# Fitting a nanobody to a DUF3368 domain

This site on a DUF3368 domain-containing protein from Acidobacteriota poses a problem of mixed chemistry. Hydrophobic side chains lie beside charged residues and exposed loop backbone, so a binder must cover greasy surface without burying polar groups unpaired.

Target sequence: MKEAVVADSTCLIALERLGHLDILPALFEPIYAPREVAREFGLPLPWLHVVDLADPERVLFLSASVDAGEAEAIVLARELGLKIILDDLRARRLARRFELDVIGTLGILVRAKKQGILAHLGPLLAELEASGFHMTRELKEEALRQASE

Starting nanobody: EVQLVESGGGLVQAGDSLRLSCTASGRTSDINRVAWFRQAPGKEREFVSVIFWRVRVTDYADSVRGRFSISADSAKNTVYLQMNSLKPEDTAVYYCAVRTRPRSGNIYKPEDYDHWGQGTQVTVSS

This is the structural model for those sequences.
């Protein structure tokens, strides 16, 4: 059963580099993004629904704490009442202060492995680290443990 | 508590248009999203369209995309479904449903919605 979600550019970029963008529509439907996230990613996706904020002025208040794409994604997720994909620790902390449900790229990969969409998580985590995606040792080990690897 | 009343159903010919209304009363400030579902005889309820109340973001089932349009009038607490180019396969009881508390879920499934109207019949003859 696929749940609705608001995407951030970090996850889109990470999965595109891995050649596994298709994980997102396999796990979530619909997938929304604000215009700044779509601009940061830079490629059209037929399943990504780019939407305008009802209250764009709220982005300004968040921009001191997080980057523009993250601020727009948080505002949109609040407006829609939906889960948000975020990886940056400051952005995740801010989203949780607004009582949003948060999932990160590693959580998405673990879910994909558990659902049989991915055969193996370990090689992908290694590729992700090599590409500069930031993850702690503890987080990586926990992801592998949850994936039974 | 939210109550929903649908109206606007009826018997029409293929190619005709109808406009359904769903009027909400009670604790309408809690509404997050409103959807239309439909149920043909012997079938499960299926998603037709949704509107997020505050941001006016909309979505549609593929079978109705381009023919149906959902809109809202917040001042009247009413959601409309404009149904154009109707086909016999659109024949069903149409239900409006709301999700009152923001919560992630599968917005295309009836289980995502916590309040329902009683339905209005739409019959499209060829």
């Amino acid at each position: 059963m696929k749940e609705a979600v608001v995407a951030d550019s970090t996850c889109l970029i990470a999965l595109e580099r891995l050649g596994h963008l298709d994980i997102l529509p396999a796990l979530f439907e619909p997938i929304y993004a604000p215009r700044e996230v779509a601009r940061e990613f830079g490629l059209p996706l037929p399943w990504l629904h780019v939407v305008d904020l009802a209250d764009p002025e709220r982005v300004l208040f968040l921009s001191a704490s997080v980057d523009a794409g993250e601020a727009e994604a948080i505002v949109l997720a609040r407006e829609l009442g939906l889960k948000i994909i975020l990886d940056d620790l400051r952005a995740r902390r801010l989203a949780r202060r607004f009582e949003l449900d948060v999932i990160g790229t590693l959580g998405i990969l673990v879910r994909a492995k558990k659902q049989g969409i991915l055969a193996h998580l370990g090689p992908l985590l290694a590729e992700l680290e090599a590409s500069g995606f930031h993850m702690t040792r503890e987080l990586k080990e926990e992801a592998l443990r949850q994936a039974s690897e | 508590e939210v109550q929903l009343v649908e109206s606007g159903g009826g018997l029409v010919q293929a190619g005709d248009s109808l406009r359904l209304s769903c009027t909400a009363s009670g604790r309408t400030s809690d509404i997050n999203r409103v959807a239309w579902f439909r149920q043909a005889p012997g079938k499960e309820r299926e998603f037709v369209s949704v509107i997020f109340w505050r941001v006016r973001v909309t979505d549609y089932a593929d079978s109705v995309r381009g023919r149906f349009s959902i809109s809202a009038d917040s001042a009247k607490n009413t959601v409309y479904l404009q149904m154009n180019s109707l086909k016999p396969e659109d024949t069903a009881v149409y239900y409006c449903a709301v999700r009152t508390r923001p919560r992630s879920g599968n917005i295309y499934k009836p289980e995502d919605y916590d309040h329902w109207g009683q339905g209005t019949q739409v019959t499209v003859s060829s």

Numbering runs sequentially along each chain, without an antibody scheme. All structures and outcomes here are computed, and none has been tested experimentally. Each round makes one change to the running best, initially the starting nanobody, and is judged against it.

## The hydrophobic patch and adjoining loops

What does Val57Phe do in the binder's CDR2? The modelled interface deteriorates sharply. Valine nestles against target Tyr32, Val51 and Leu80, whereas the variant cannot be placed reliably. The ring may be too large for this patch.

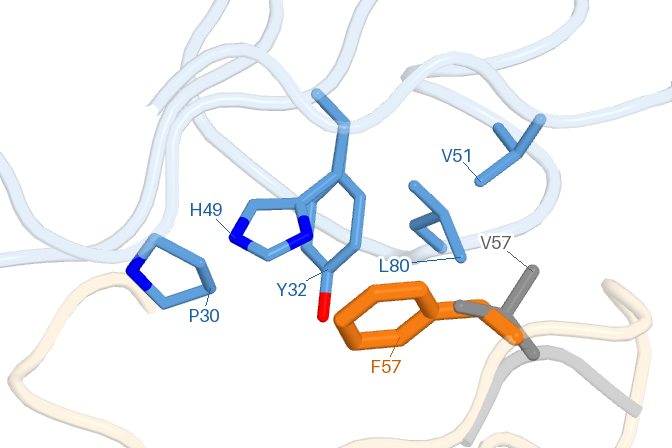
Val57Phe overlaid on the earlier pose near target Tyr32, Val51 and Leu80, with the old side chain gray, the new one orange and target residues blue. The close-ups each come from a single predicted structure, whose polar contacts are dashed; a bond that most other predictions lack is treated as absent in the text.

How does Phe52Val, also in CDR2, fare? Predicted affinity is far lower. Phenylalanine covers target Tyr32, Leu80 and Leu82, and with valine the binding position becomes uncertain. A short side chain probably cannot span them.

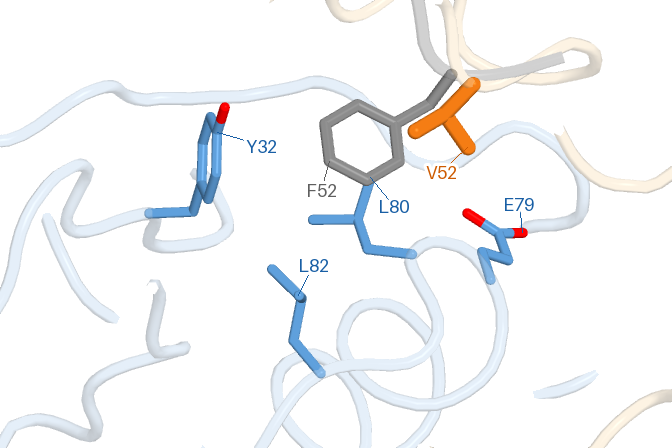
Phe52Val with target Tyr32, Leu80 and Leu82.

What follows from Ser104Tyr in CDR3? It is inferior by the score. Serine hydrogen-bonds to the backbone of target Ala4 and rests against Leu82 and Lys83. Tyrosine yields no dependable model of the complex, perhaps through crowding.

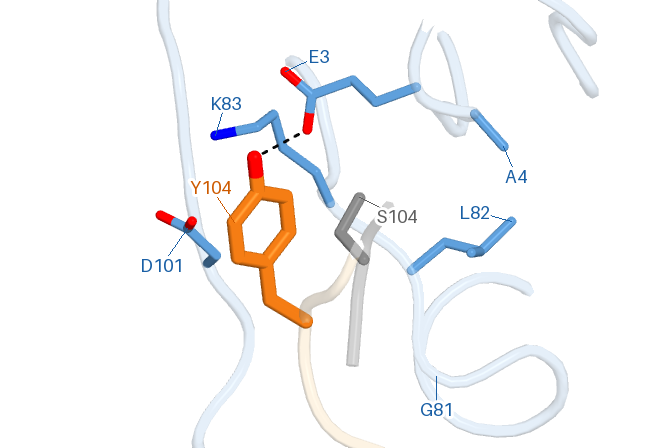
Ser104Tyr with target Ala4, Leu82 and Lys83.

What about Val57Glu in CDR2? Predicted affinity is much lower. No clear binding arrangement replaces valine's contacts with target Tyr32, Val51 and Leu80. Burying a carboxylate against these largely nonpolar residues is likely to be costly.

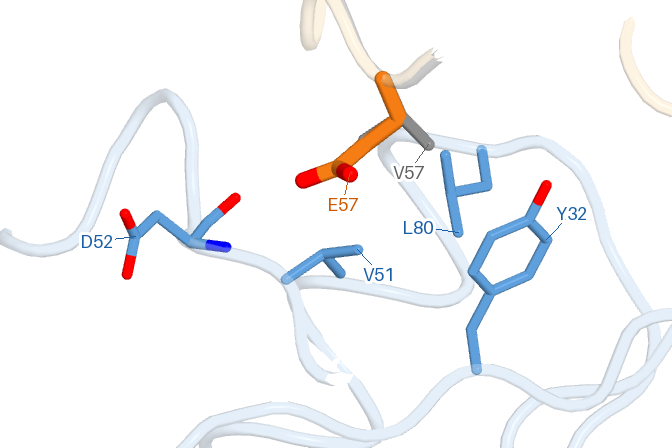
Val57Glu overlaid on the earlier pose near target Tyr32, Val51 and Leu80.

How does Ser104Leu compare in CDR3? The modelled interface deteriorates, and the nanobody's placement is unclear. Leucine might seem a natural partner for target Leu82, but it is bulkier than serine and cannot reproduce the hydroxyl's bond to target Ala4.

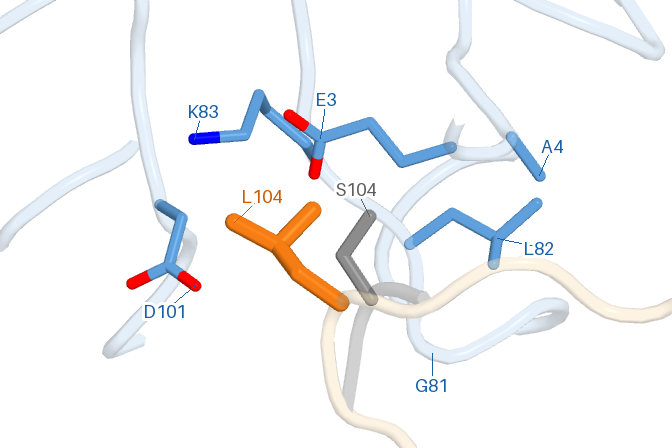
Ser104Leu overlaid on the earlier pose near target Ala4, Leu82 and Lys83.

## The rim and the centre of the site

What happens with Tyr108Arg in CDR3? Predicted affinity is about the same. Tyrosine lies against target Glu29 and Pro30, while arginine leaves Pro30, reaches Met1 and forms a salt bridge with Glu29. Elsewhere, binder Asp59, Ser104 and Asn106 gain contacts with target Pro30, Asp101 and Glu3, respectively. Extra contacts need not bring a net gain, and Tyr108 stays.

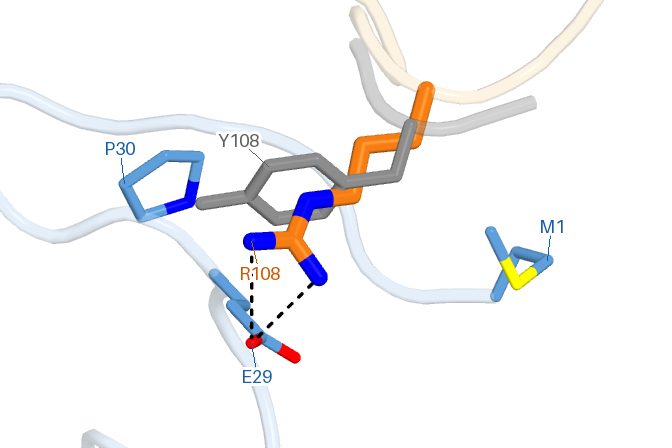
Tyr108Arg with target Met1, Glu29 and Pro30.

Where does Val57Tyr in CDR2 lead? It is far inferior by the score, with no trustworthy fit. Like phenylalanine, tyrosine probably overfills the space valine occupies beside target Tyr32, Val51 and Leu80.

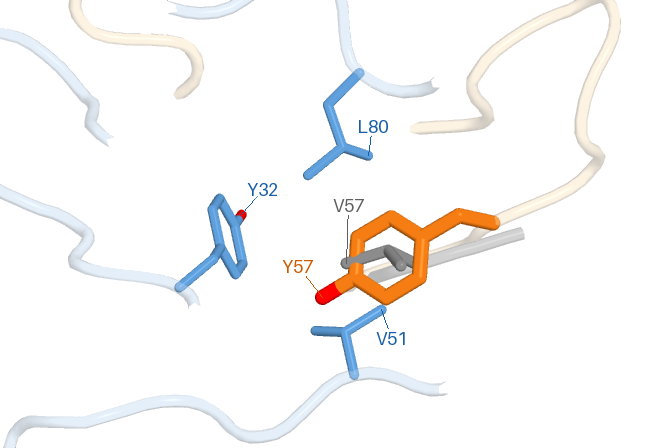
Val57Tyr with target Tyr32, Val51 and Leu80.

What is the effect of Arg33Lys in CDR1? Predicted affinity is lower. Arginine only grazes target Leu80, Gly81 and Leu82, though it can hydrogen-bond to the Leu80 backbone. Lysine keeps the charge yet leaves the docking uncertain, so arginine's shape or bonding pattern may matter.

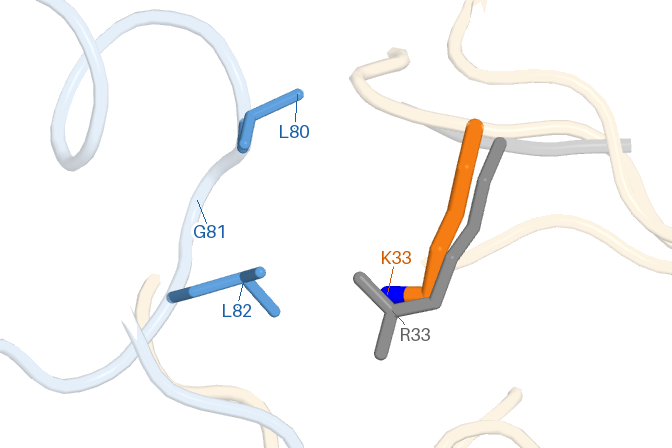
Arg33Lys with target Leu80, Gly81 and Leu82.

How does Phe52Asp in CDR2 turn out? The modelled interface deteriorates severely, and no reliable complex emerges. Aspartate removes the ring that covers target Tyr32, Leu80 and Leu82 and presumably puts a charge where it is poorly solvated.

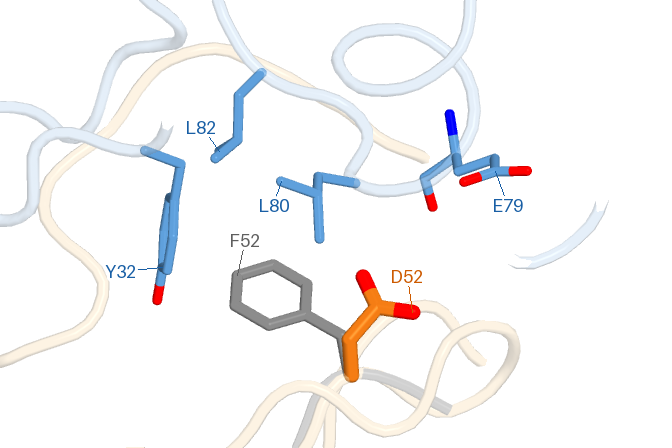
Phe52Asp overlaid on the earlier pose near target Tyr32, Leu80 and Leu82.

## The target's N-terminus and the surface around Leu82

What comes of Lys109Trp in CDR3? The score is essentially level. Lysine brushes target Met1, and tryptophan settles more fully against it. Binder Ser104 also gains a hydrogen bond to target Asp101, and binder Ile107 meets target Ala4. Covering a potentially mobile chain end may be worth little, and Lys109 remains.

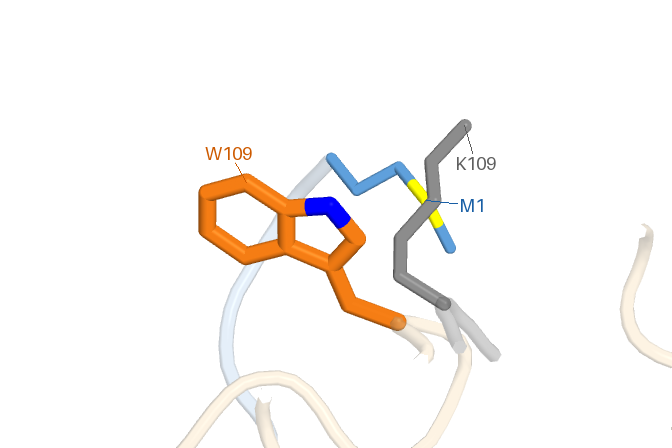
Lys109Trp with target Met1.

And Gly105Ala, in the same loop? Predicted affinity hardly moves. Glycine makes a backbone-to-backbone hydrogen bond with target Ala4, while alanine only skims Glu3 and Ala4. Binder Arg103 gains a salt bridge to target Asp101 and binder Ile107 reaches target Ala4, possibly offsetting the loss. The change is not kept.

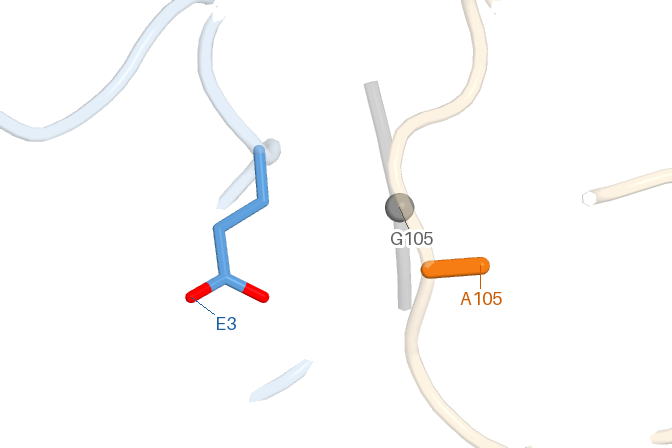
Gly105Ala with target Glu3.

How does Ser104Arg in CDR3 perform? It is much inferior by the score, and its binding position is unresolved. Where serine fits between target Ala4, Leu82 and Lys83, arginine may add both crowding and repulsion from the lysine.

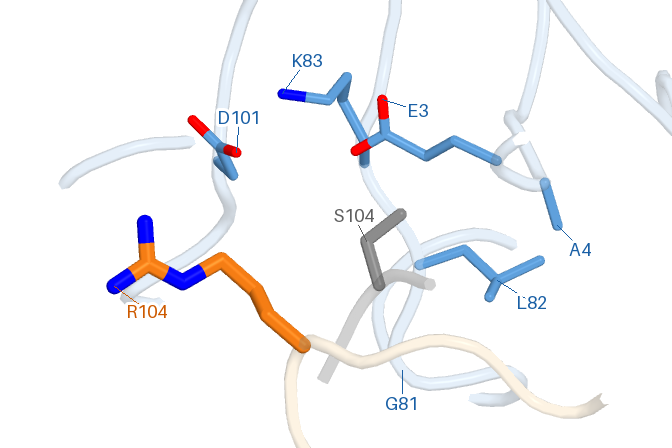
Ser104Arg with target Ala4, Lys83 and Asp101.

What does Arg33Thr bring to CDR1? The modelled interface deteriorates, again without a convincing fit. Arginine's light contact with target Leu80, Gly81 and Leu82 does not fully explain this, though neither replacement has its guanidinium group.

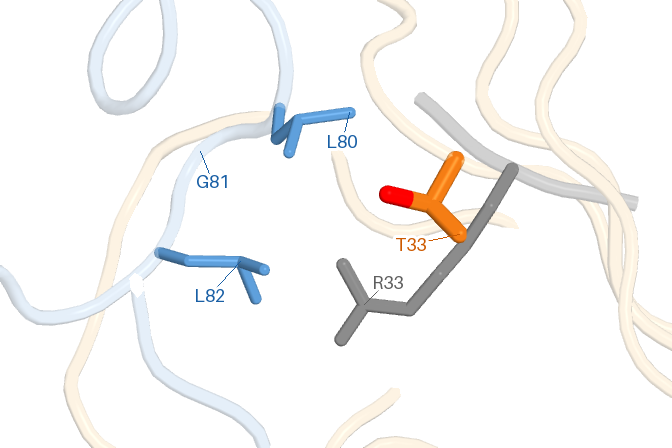
Arg33Thr with target Leu80, Gly81 and Leu82.

What is the result of Phe52Leu in CDR2? Predicted affinity is far lower, and the complex is poorly defined. Leucine is hydrophobic too, which suggests that target Tyr32, Leu80 and Leu82 call specifically for a broad, flat ring.

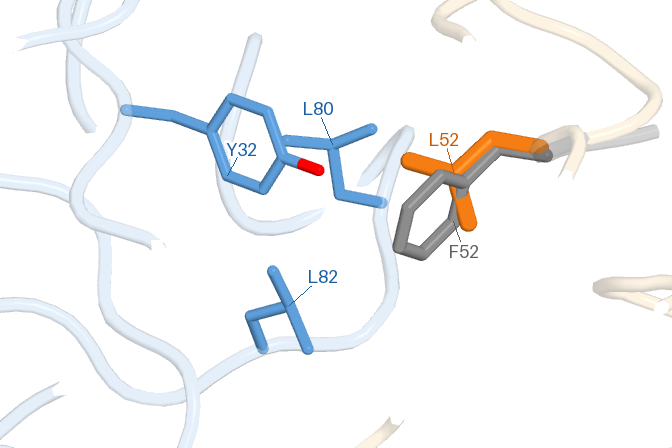
Phe52Leu overlaid on the earlier pose near target Tyr32, Leu80 and Leu82.

## CDR3 along the target's loops

How does Ser104Ile fare? It is inferior by the score. Serine's contacts with target Ala4, Leu82 and Lys83 give way to an uncertain placement, consistent with a branched side chain being too bulky here.

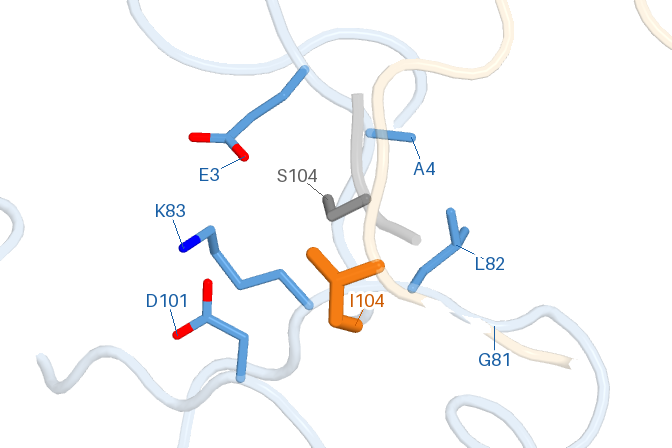
Ser104Ile with target Ala4, Leu82 and Lys83.

What about Ser104Gly? The modelled interface improves, and this becomes the running best. Glycine gives up serine's contacts and makes a backbone-to-backbone hydrogen bond with target Gly81. Binder Arg103 gains a salt bridge to target Asp101, and binder Lys109 closes on target Met1. Since every larger replacement lowers predicted affinity, the loop probably benefits from room or flexibility here.

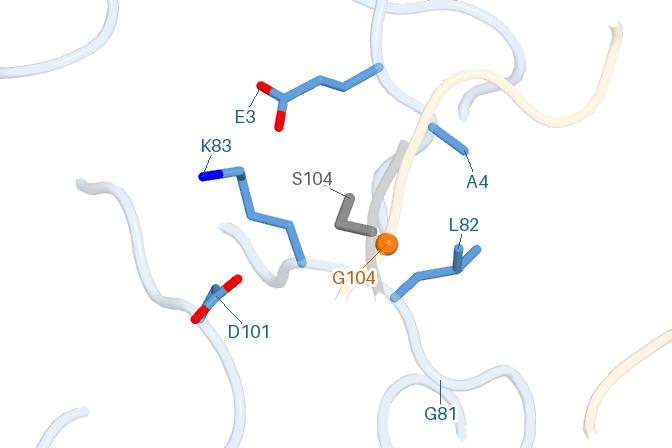
Ser104Gly with target Ala4, Gly81 and Asp101.

What happens with Gly105Tyr, next door? Predicted affinity is far higher, and the change joins Gly104 in the running best. Tyrosine retains the backbone bond to target Ala4, lies against Glu3, Leu82 and Lys83, and hydrogen-bonds to Asp101. Binder Arg33 loses its bond to the target Leu80 backbone, and binder Val55 leaves target Ala54.

The ring seems to fill space that glycine and alanine cannot, while its hydroxyl finds a polar partner. It touches target residues that binder Ser104 once contacted, so Gly104 may make room for it, but Tyr105 is never tested alongside serine.

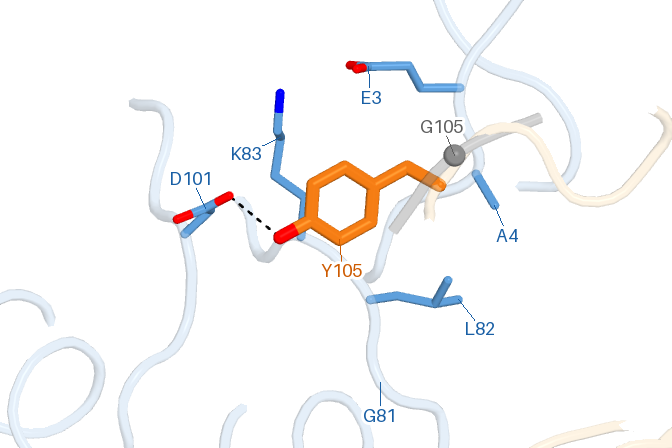
Gly105Tyr with target Glu3, Ala4, Leu82, Lys83 and Asp101.

What does Arg99His do at the base of CDR3? It is superior by the score and is carried forward. Arginine has no persistent target contact, and histidine only brushes target Gly81, so the effect is probably indirect. Binder Phe52 gains contact with target Leu82, binder Val55 meets target Val51, and binder Asn106 bonds to the target Lys2 backbone. Binder Asn32 and Arg103 lose hydrogen bonds to the backbone of target Leu80 and Glu99, respectively.

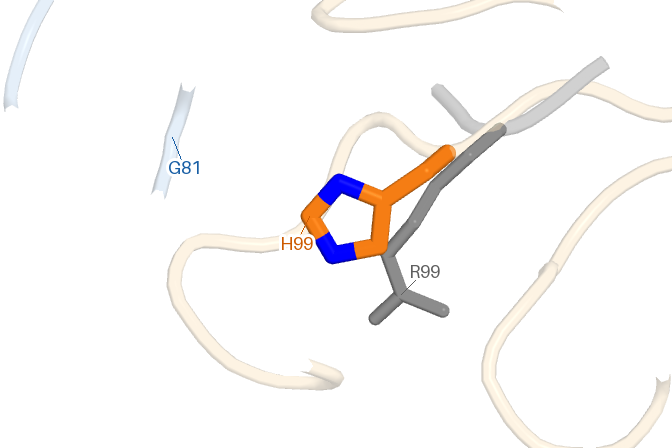
Arg99His with target Gly81.

## What the target wants from a binder

The overall best design combines Arg99His, Ser104Gly and Gly105Tyr. Its interface is modelled with confidence, and its predicted affinity is far higher than at the start.

Final nanobody: EVQLVESGGGLVQAGDSLRLSCTASGRTSDINRVAWFRQAPGKEREFVSVIFWRVRVTDYADSVRGRFSISADSAKNTVYLQMNSLKPEDTAVYYCAVHTRPRGYNIYKPEDYDHWGQGTQVTVSS

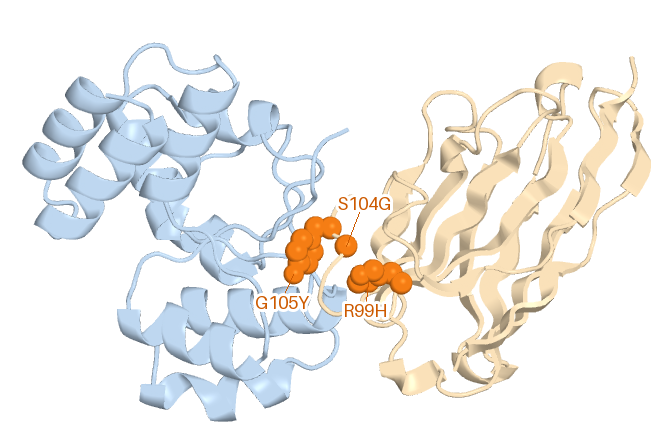
The whole final complex, with the target pale blue, the binder pale orange and side chains that differ from the start as orange spheres.

The predictions favor two anchoring regions. In CDR2, an aromatic Phe52 and a compact, nonpolar Val57 together cover target Tyr32, Val51, Leu80 and Leu82, with binder Val55 alongside. In CDR3, a minimal Gly104 precedes Tyr105, which offers a ring to target Leu82 and Lys83, a hydroxyl to Asp101 and a backbone bond to Ala4.

In support, the predictions favor histidine over arginine at binder position 99, and arginine over lysine or threonine at 33. Binder positions 108 and 109 tolerate the replacements tried without benefiting from them. The changes to avoid in the binder are smaller or acidic side chains at 52, rings or negative charge at 57, and bulk at 104, especially with a positive charge.